Biochemist: The target is an ester cyclase from Pseudomonadota: MAGTNHDALSDFIEVVFNRGDTEAADGYFEPSLVDHAPWPDQPATVAGFKAGLAELRSSFPDLRMVLERTVVEGDLVVGHCTMSGTHLGEFMGAAPSGRTFSVEAIDIVRMRDGRIAEHWGVVDEAGIARQLGLSA

The starting nanobody, numbered sequentially, is: EVQLVESGGGQVETGGSLRLSCQASGSFSSSAVFAWFRQRPGKEREFVATIWIGSGRTTYGSSVKGRFTISRDNAKSTVYLQMNSLKPEDTAVYYCYAPQNGEESWGQGTQVTVSS

A model of the two together, with the target as the first chain:
Amino acid sequence: MAGTNHDALSDFIEVVFNRGDTEAADGYFEPSLVDHAPWPDQPATVAGFKAGLAELRSSFPDLRMVLERTVVEGDLVVGHCTMSGTHLGEFMGAAPSGRTFSVEAIDIVRMRDGRIAEHWGVVDEAGIARQLGLSA
Amino acid sequence: EVQLVESGGGQVETGGSLRLSCQASGSFSSSAVFAWFRQRPGKEREFVATIWIGSGRTTYGSSVKGRFTISRDNAKSTVYLQMNSLKPEDTAVYYCYAPQNGEESWGQGTQVTVSS
Repeated sequence: MAGTNHDALSDFIEVVFNRGDTEAADGYFEPSLVDHAPWPDQPATVAGFKAGLAELRSSFPDLRMVLERTVVEGDLVVGHCTMSGTHLGEFMGAAPSGRTFSVEAIDIVRMRDGRIAEHWGVVDEAGIARQLGLSA
Repeated sequence: EVQLVESGGGQVETGGSLRLSCQASGSFSSSAVFAWFRQRPGKEREFVATIWIGSGRTTYGSSVKGRFTISRDNAKSTVYLQMNSLKPEDTAVYYCYAPQNGEESWGQGTQVTVSS
């Protein structure tokens, strides 16, 4: 159970975030996903997650998430992650700067039958803005 | 693994033009992104332009917008940077960058020198 849920989160991060395979994203979520931390201005659905990730990758085509450590408690998996990218497209109204960012993120998922049924999370958005030279 | 080789650098007078080429080894993936950066002596690398291979979308740094054009020829696995209305402050080593390549993401660079 714990190792399977860890592997599912790790695989999701590599395939969907790091490779940008948004078509594969549907296979990692329960259709009735409850997302408590949707991307800005996106609905709290699988479709909203995919759209937000596509927007983020349009700004940071090398977007990468590294799973640094996990904690598993029952059906919950907590991932401590590092998120990074290079500012090559418009982001938050700002023209691309070519600067890089590297920030921490915490994601919590509830797993059901190897799929993500529920998600909470935070990302150091102020850190991204600061490292790119934007107003947070 | 995609290797990047820049060419087309040289010396030109203010107001002149140059076209840089970045030859990639192997075929372009439709998901690939290529960028040009430049580095003036003693300065950090500065973003110049990006092109998304699949869509043809482009973005530009503010100091070059309107003067430089990034383009691609997918059949030749080549990305170009057309530089017009060149200024002395454009003097730099220009690097091709492919973020999808990981550790081999940078070309060797080509020198552009704009004289007064």

Structural biologist: Every structure and outcome here is predicted; nothing comes from measurement.

Biochemist: What does Arg57Tyr + Tyr97Phe do to the binder's affinity?

Structural biologist: It sharply lowers predicted affinity, so the starting design remains our reference, the best so far. In CDR2, Arg57 hydrogen-bonds to the backbone of target Ser58, whereas tyrosine finds no lasting partner. In CDR3, Phe97 sits closer than Tyr97 against target Thr86 and Leu88, apparently without compensating.

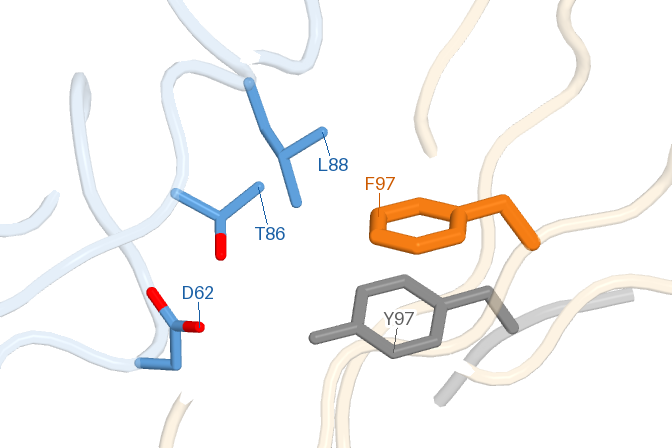
Tyr97Phe, old side chain gray and new orange, with target Asp62, Thr86 and Leu88 in blue. Only one of the repeated predictions is pictured each time, with dashes for its possible hydrogen bonds; the discussion ignores those that don't recur across predictions.

Biochemist: What is the expected affinity change for Val33Ile?

Structural biologist: A large decrease. This CDR1 residue keeps target Pro61 and now reaches Asp62, but binder Phe47 loses target Gly98 and binder Arg57 loses its hydrogen bond. The extra carbon may nudge the binder out of place.

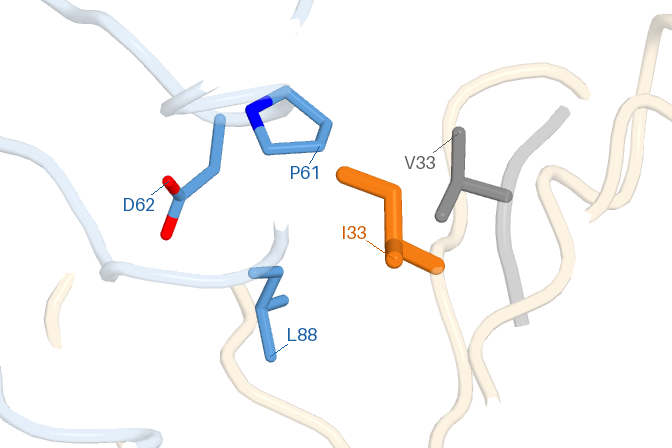
Val33Ile with target Pro61, Asp62 and Leu88.

Biochemist: In what direction, if any, would Thr50Ile + Arg57Tyr move binding?

Structural biologist: Steeply downward, by prediction. The pair replaces two CDR2 residues, Thr50 against target Leu88 and the hydrogen-bonding Arg57. No reliable binding arrangement emerges, so the new contacts are unknown.

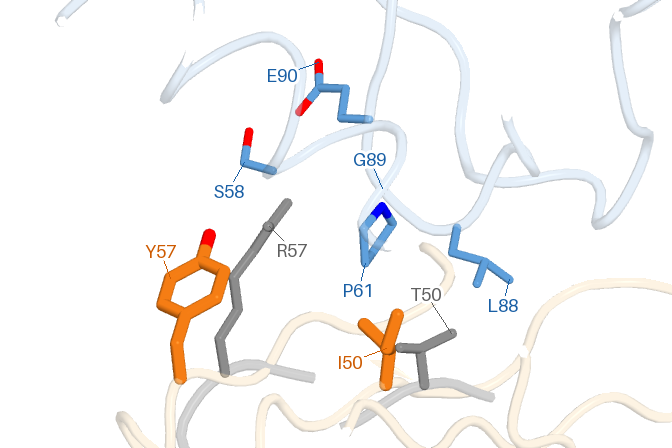
Thr50Ile + Arg57Tyr with target Ser58, Pro61, Leu88, Gly89 and Glu90.

Biochemist: Could Thr59Asn + Tyr97Leu weaken the interaction?

Structural biologist: Yes, it is predicted to. Thr59 in CDR2 hydrogen-bonds to target Leu88's backbone and rests against Pro96; Asn59 and Leu97 only graze the target. The binder shifts, its framework Phe47 losing target Leu88, Ser97 and Gly98 while its Phe37 picks up Pro96 and Ser97.

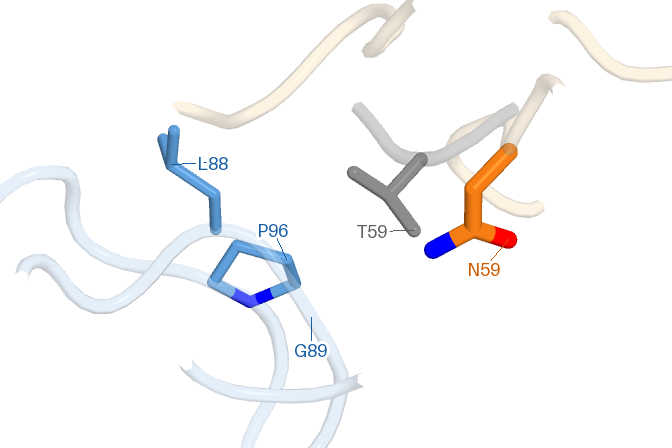
Thr59Asn with target Leu88, Gly89 and Pro96.

Biochemist: Tyr97Arg: good idea or bad idea for binding?

Structural biologist: Bad idea; predicted binding drops heavily. Tyr97 only brushes target Asp62, Thr86 and Leu88, yet arginine leaves no dependable complex. A charge may be unwelcome beside the nonpolar leucine.

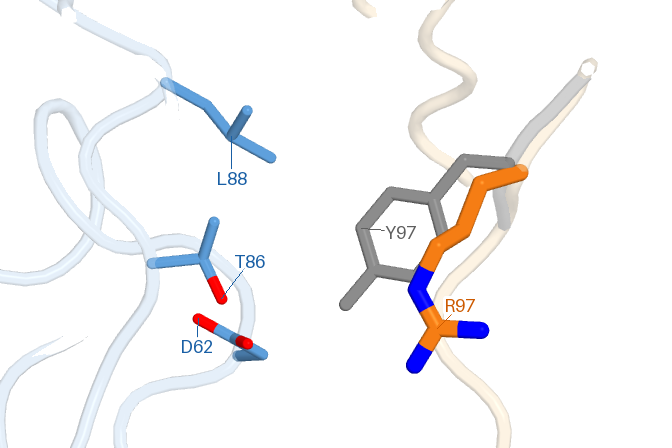
Tyr97Arg laid onto the reference pose, with target Asp62, Thr86 and Leu88.

Biochemist: What does Arg57Asp + Tyr97Pro do to affinity?

Structural biologist: It greatly lowers computed affinity, and the binder's placement becomes uncertain. Aspartate shortens the side chain that reaches target Ser58 and reverses its charge, while proline may distort the base of CDR3. Either could be responsible.

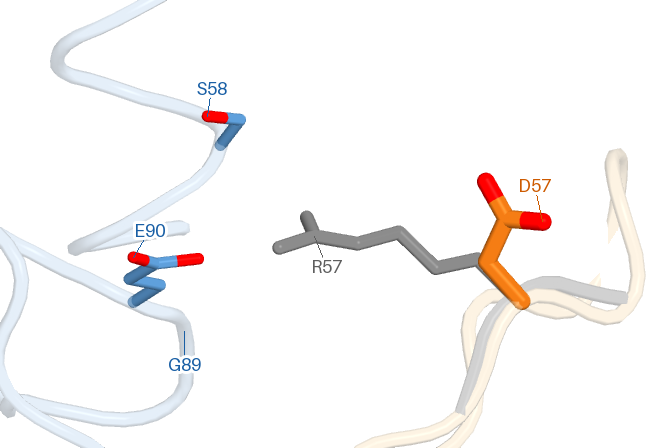
Arg57Asp laid onto the reference pose, with target Ser58, Gly89 and Glu90.

Biochemist: What affinity change is expected for Thr50Lys + Trp52Phe?

Structural biologist: A large decrease. In the reference, Thr50 lies against target Leu88, and its CDR2 neighbour Trp52 skims target Ser58, Leu88 and Gly89. The variant cannot be placed reliably; perhaps a long, charged lysine fits poorly against leucine, or the smaller ring covers too little.

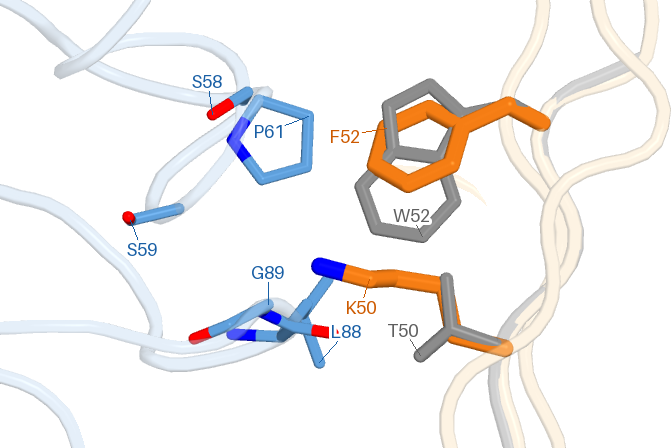
Thr50Lys + Trp52Phe laid onto the reference pose, with target Ser58, Ser59, Pro61, Leu88 and Gly89.

Biochemist: Which way, if any, would Tyr97Glu move binding?

Structural biologist: Far downward in the prediction, with no trustworthy arrangement. Both charges now fail in place of the ring beside target Leu88, which suggests that losing a large, neutral aromatic matters more than the sign of the charge.

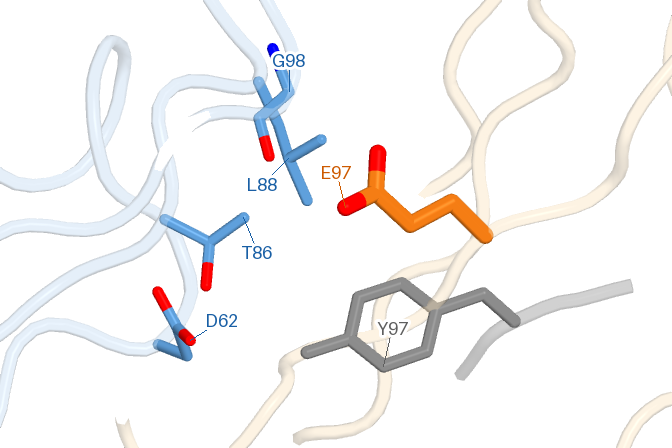
Tyr97Glu with target Asp62, Thr86, Leu88 and Gly98.

Biochemist: Could Arg57Gln weaken the interaction?

Structural biologist: Yes, modelled binding weakens. Glutamine loses the hydrogen bond to target Ser58, although binder Trp52 settles against target Gly89. Arginine's reach or positive charge may be what is missing. The starting design is still the reference.

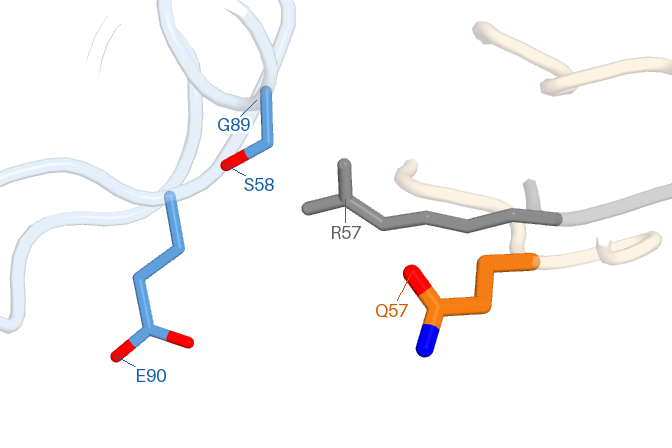
Arg57Gln with target Ser58, Gly89 and Glu90.

Biochemist: Is Ser31Asp + Pro99Phe a good or bad idea for binding?

Structural biologist: Good idea; predicted affinity rises, and both substitutions enter the reference. In CDR3, Pro99 touches target Asp62, while Phe99 covers Pro61 too, although binder Glu104 now sits near the similarly charged Asp62. Position 31 in CDR1 makes no lasting contact either way. An aromatic ring against proline is a plausible cause, but this round doesn't isolate it.

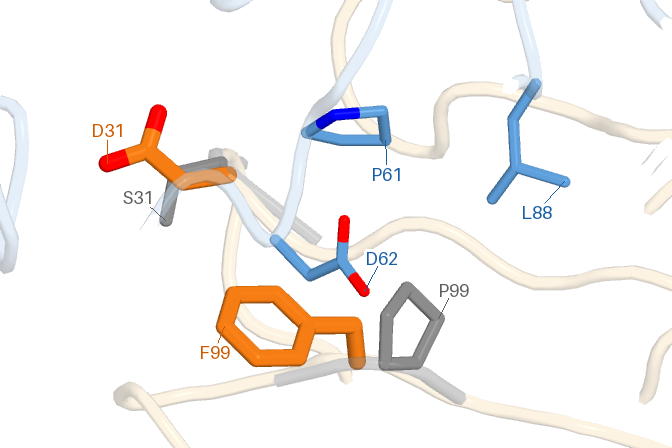
Ser31Asp + Pro99Phe with target Pro61, Asp62 and Leu88.

Biochemist: What does Asp31Thr + Arg57Ser do to affinity?

Structural biologist: It lowers predicted affinity substantially, so neither is kept. Position 31 stays out of contact, and serine loses the bond to target Ser58. Binder Thr50, Trp52 and Tyr97 gain contacts around target Leu88 and Gly89, but these seemingly cannot make up for the arginine.

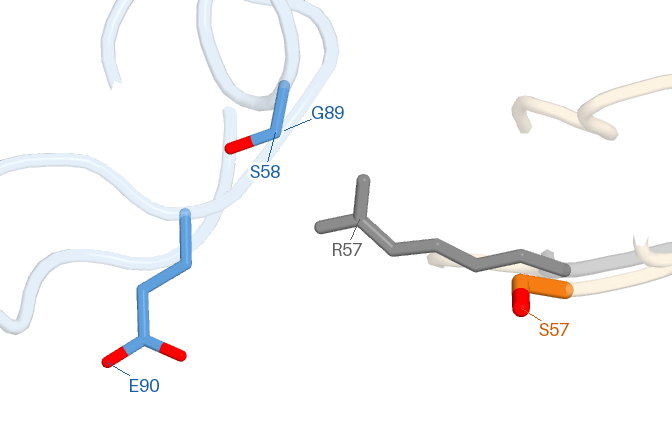
Arg57Ser with target Ser58, Gly89 and Glu90.

Biochemist: What is the expected affinity change for Thr59Phe?

Structural biologist: An increase, making this the reference. The ring gives up threonine's hydrogen bond to target Leu88 and lies across Gly89 and Pro96. Binder Val33 gains target Leu88, and Trp52 gains target Ser58 and Ser59. Glycine leaves the loop backbone exposed, which probably suits a flat ring. Binder Arg57 also loses its hydrogen bond, so that bond alone is unlikely to explain arginine's value.

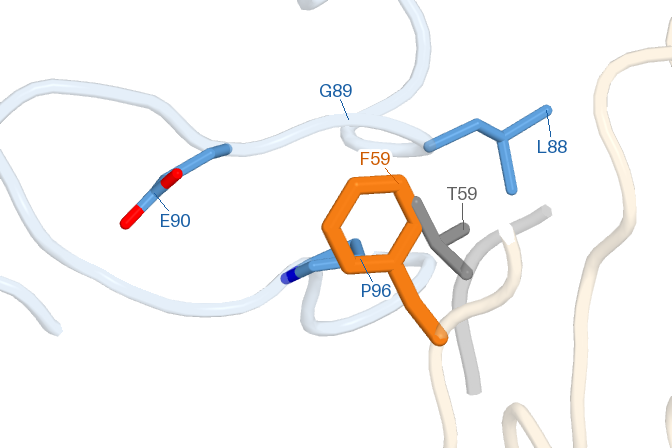
Thr59Phe with target Leu88, Gly89, Glu90 and Pro96.

Biochemist: In what direction, if any, would Arg57Tyr + Phe59Ile move binding?

Structural biologist: Sharply downward, as modelled. It removes an arginine that now grazes target Glu90 and swaps the ring over target Gly89 and Pro96 for a branched side chain. No credible complex results, and the two effects can't be separated.

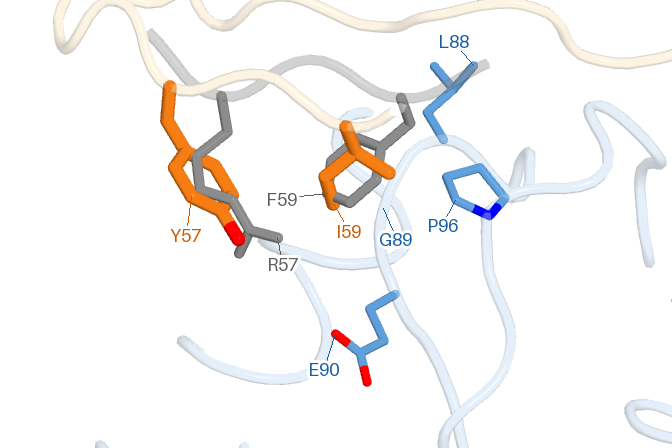
Arg57Tyr + Phe59Ile with target Leu88, Gly89, Glu90 and Pro96.

Biochemist: Could Tyr97His weaken the interaction?

Structural biologist: Yes, a large loss is predicted, so tyrosine stays. In the current reference it rests against target Leu88, which histidine hardly reaches. A smaller, more polar ring seems a poor partner for leucine.

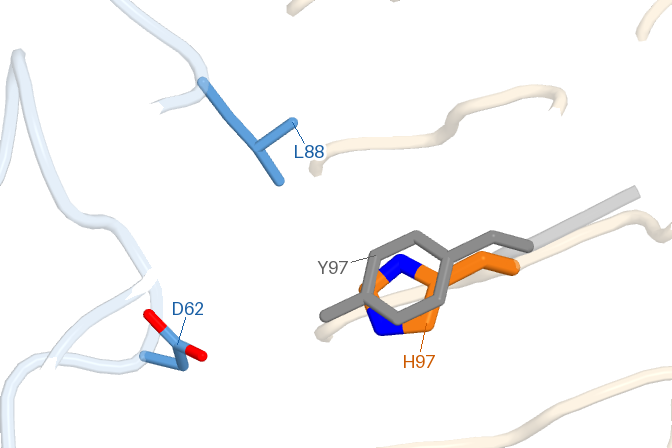
Tyr97His with target Asp62 and Leu88.

Biochemist: Phe28Ile + Gly102Leu: good or bad for binding?

Structural biologist: Good; computed affinity rises, and both are kept. In CDR3, Gly102 has no stable contact, whereas leucine meets target Arg19 on a helix, perhaps along its nonpolar stem. Position 28 in CDR1 has no persistent contact before or after, though an indirect contribution remains possible.

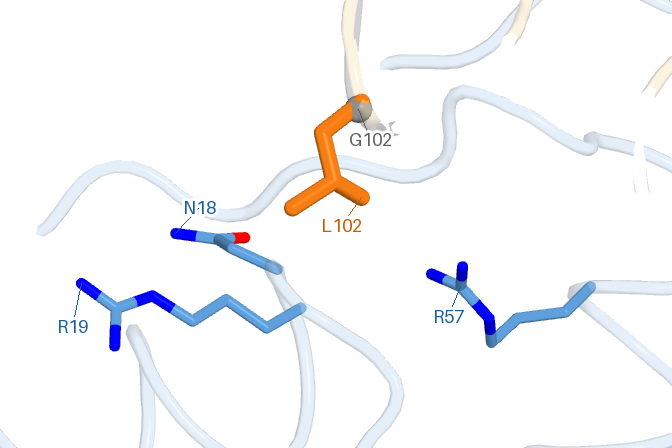
Gly102Leu with target Asn18, Arg19 and Arg57.

Biochemist: Which design is best overall?

Structural biologist: The one carrying Phe28Ile + Ser31Asp + Thr59Phe + Pro99Phe + Gly102Leu, predicted to bind far better than the start: EVQLVESGGGQVETGGSLRLSCQASGSISSDAVFAWFRQRPGKEREFVATIWIGSGRTFYGSSVKGRFTISRDNAKSTVYLQMNSLKPEDTAVYYCYAFQNLEESWGQGTQVTVSS

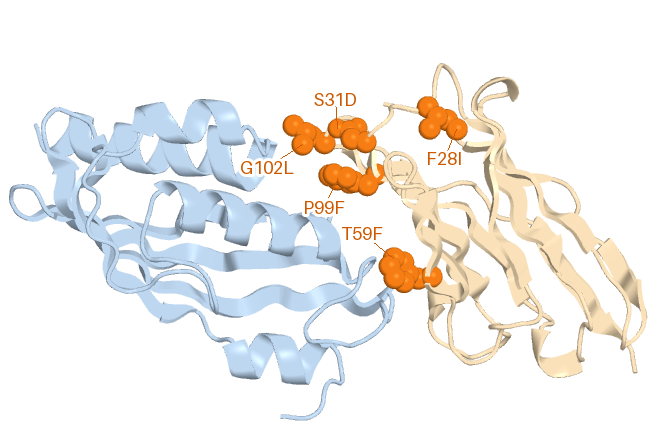
The final complex, target pale blue and binder pale orange, with side chains that differ from the start as orange spheres.

Biochemist: What does this target want from a binder?

Structural biologist: The predictions favor aromatic and nonpolar side chains over its loops. Target Leu88 is central, surrounded by binder Val33, Phe47, Tyr97 and Trp52, which also hydrogen-bonds to its backbone. Binder Phe59 covers target Gly89 and Pro96, Phe99 covers Pro61 and Asp62, Phe37 meets Gly98, and Leu102 extends the interface to Arg19. They also favor arginine at binder position 57, which ends up in a salt bridge with target Glu90; every variant replacing it fares worse.

They disfavor a charge or histidine at binder position 97 and isoleucine at 33. Replacing Thr50 or Trp52, or putting asparagine or isoleucine at 59, also looks risky, though that evidence comes only from paired substitutions.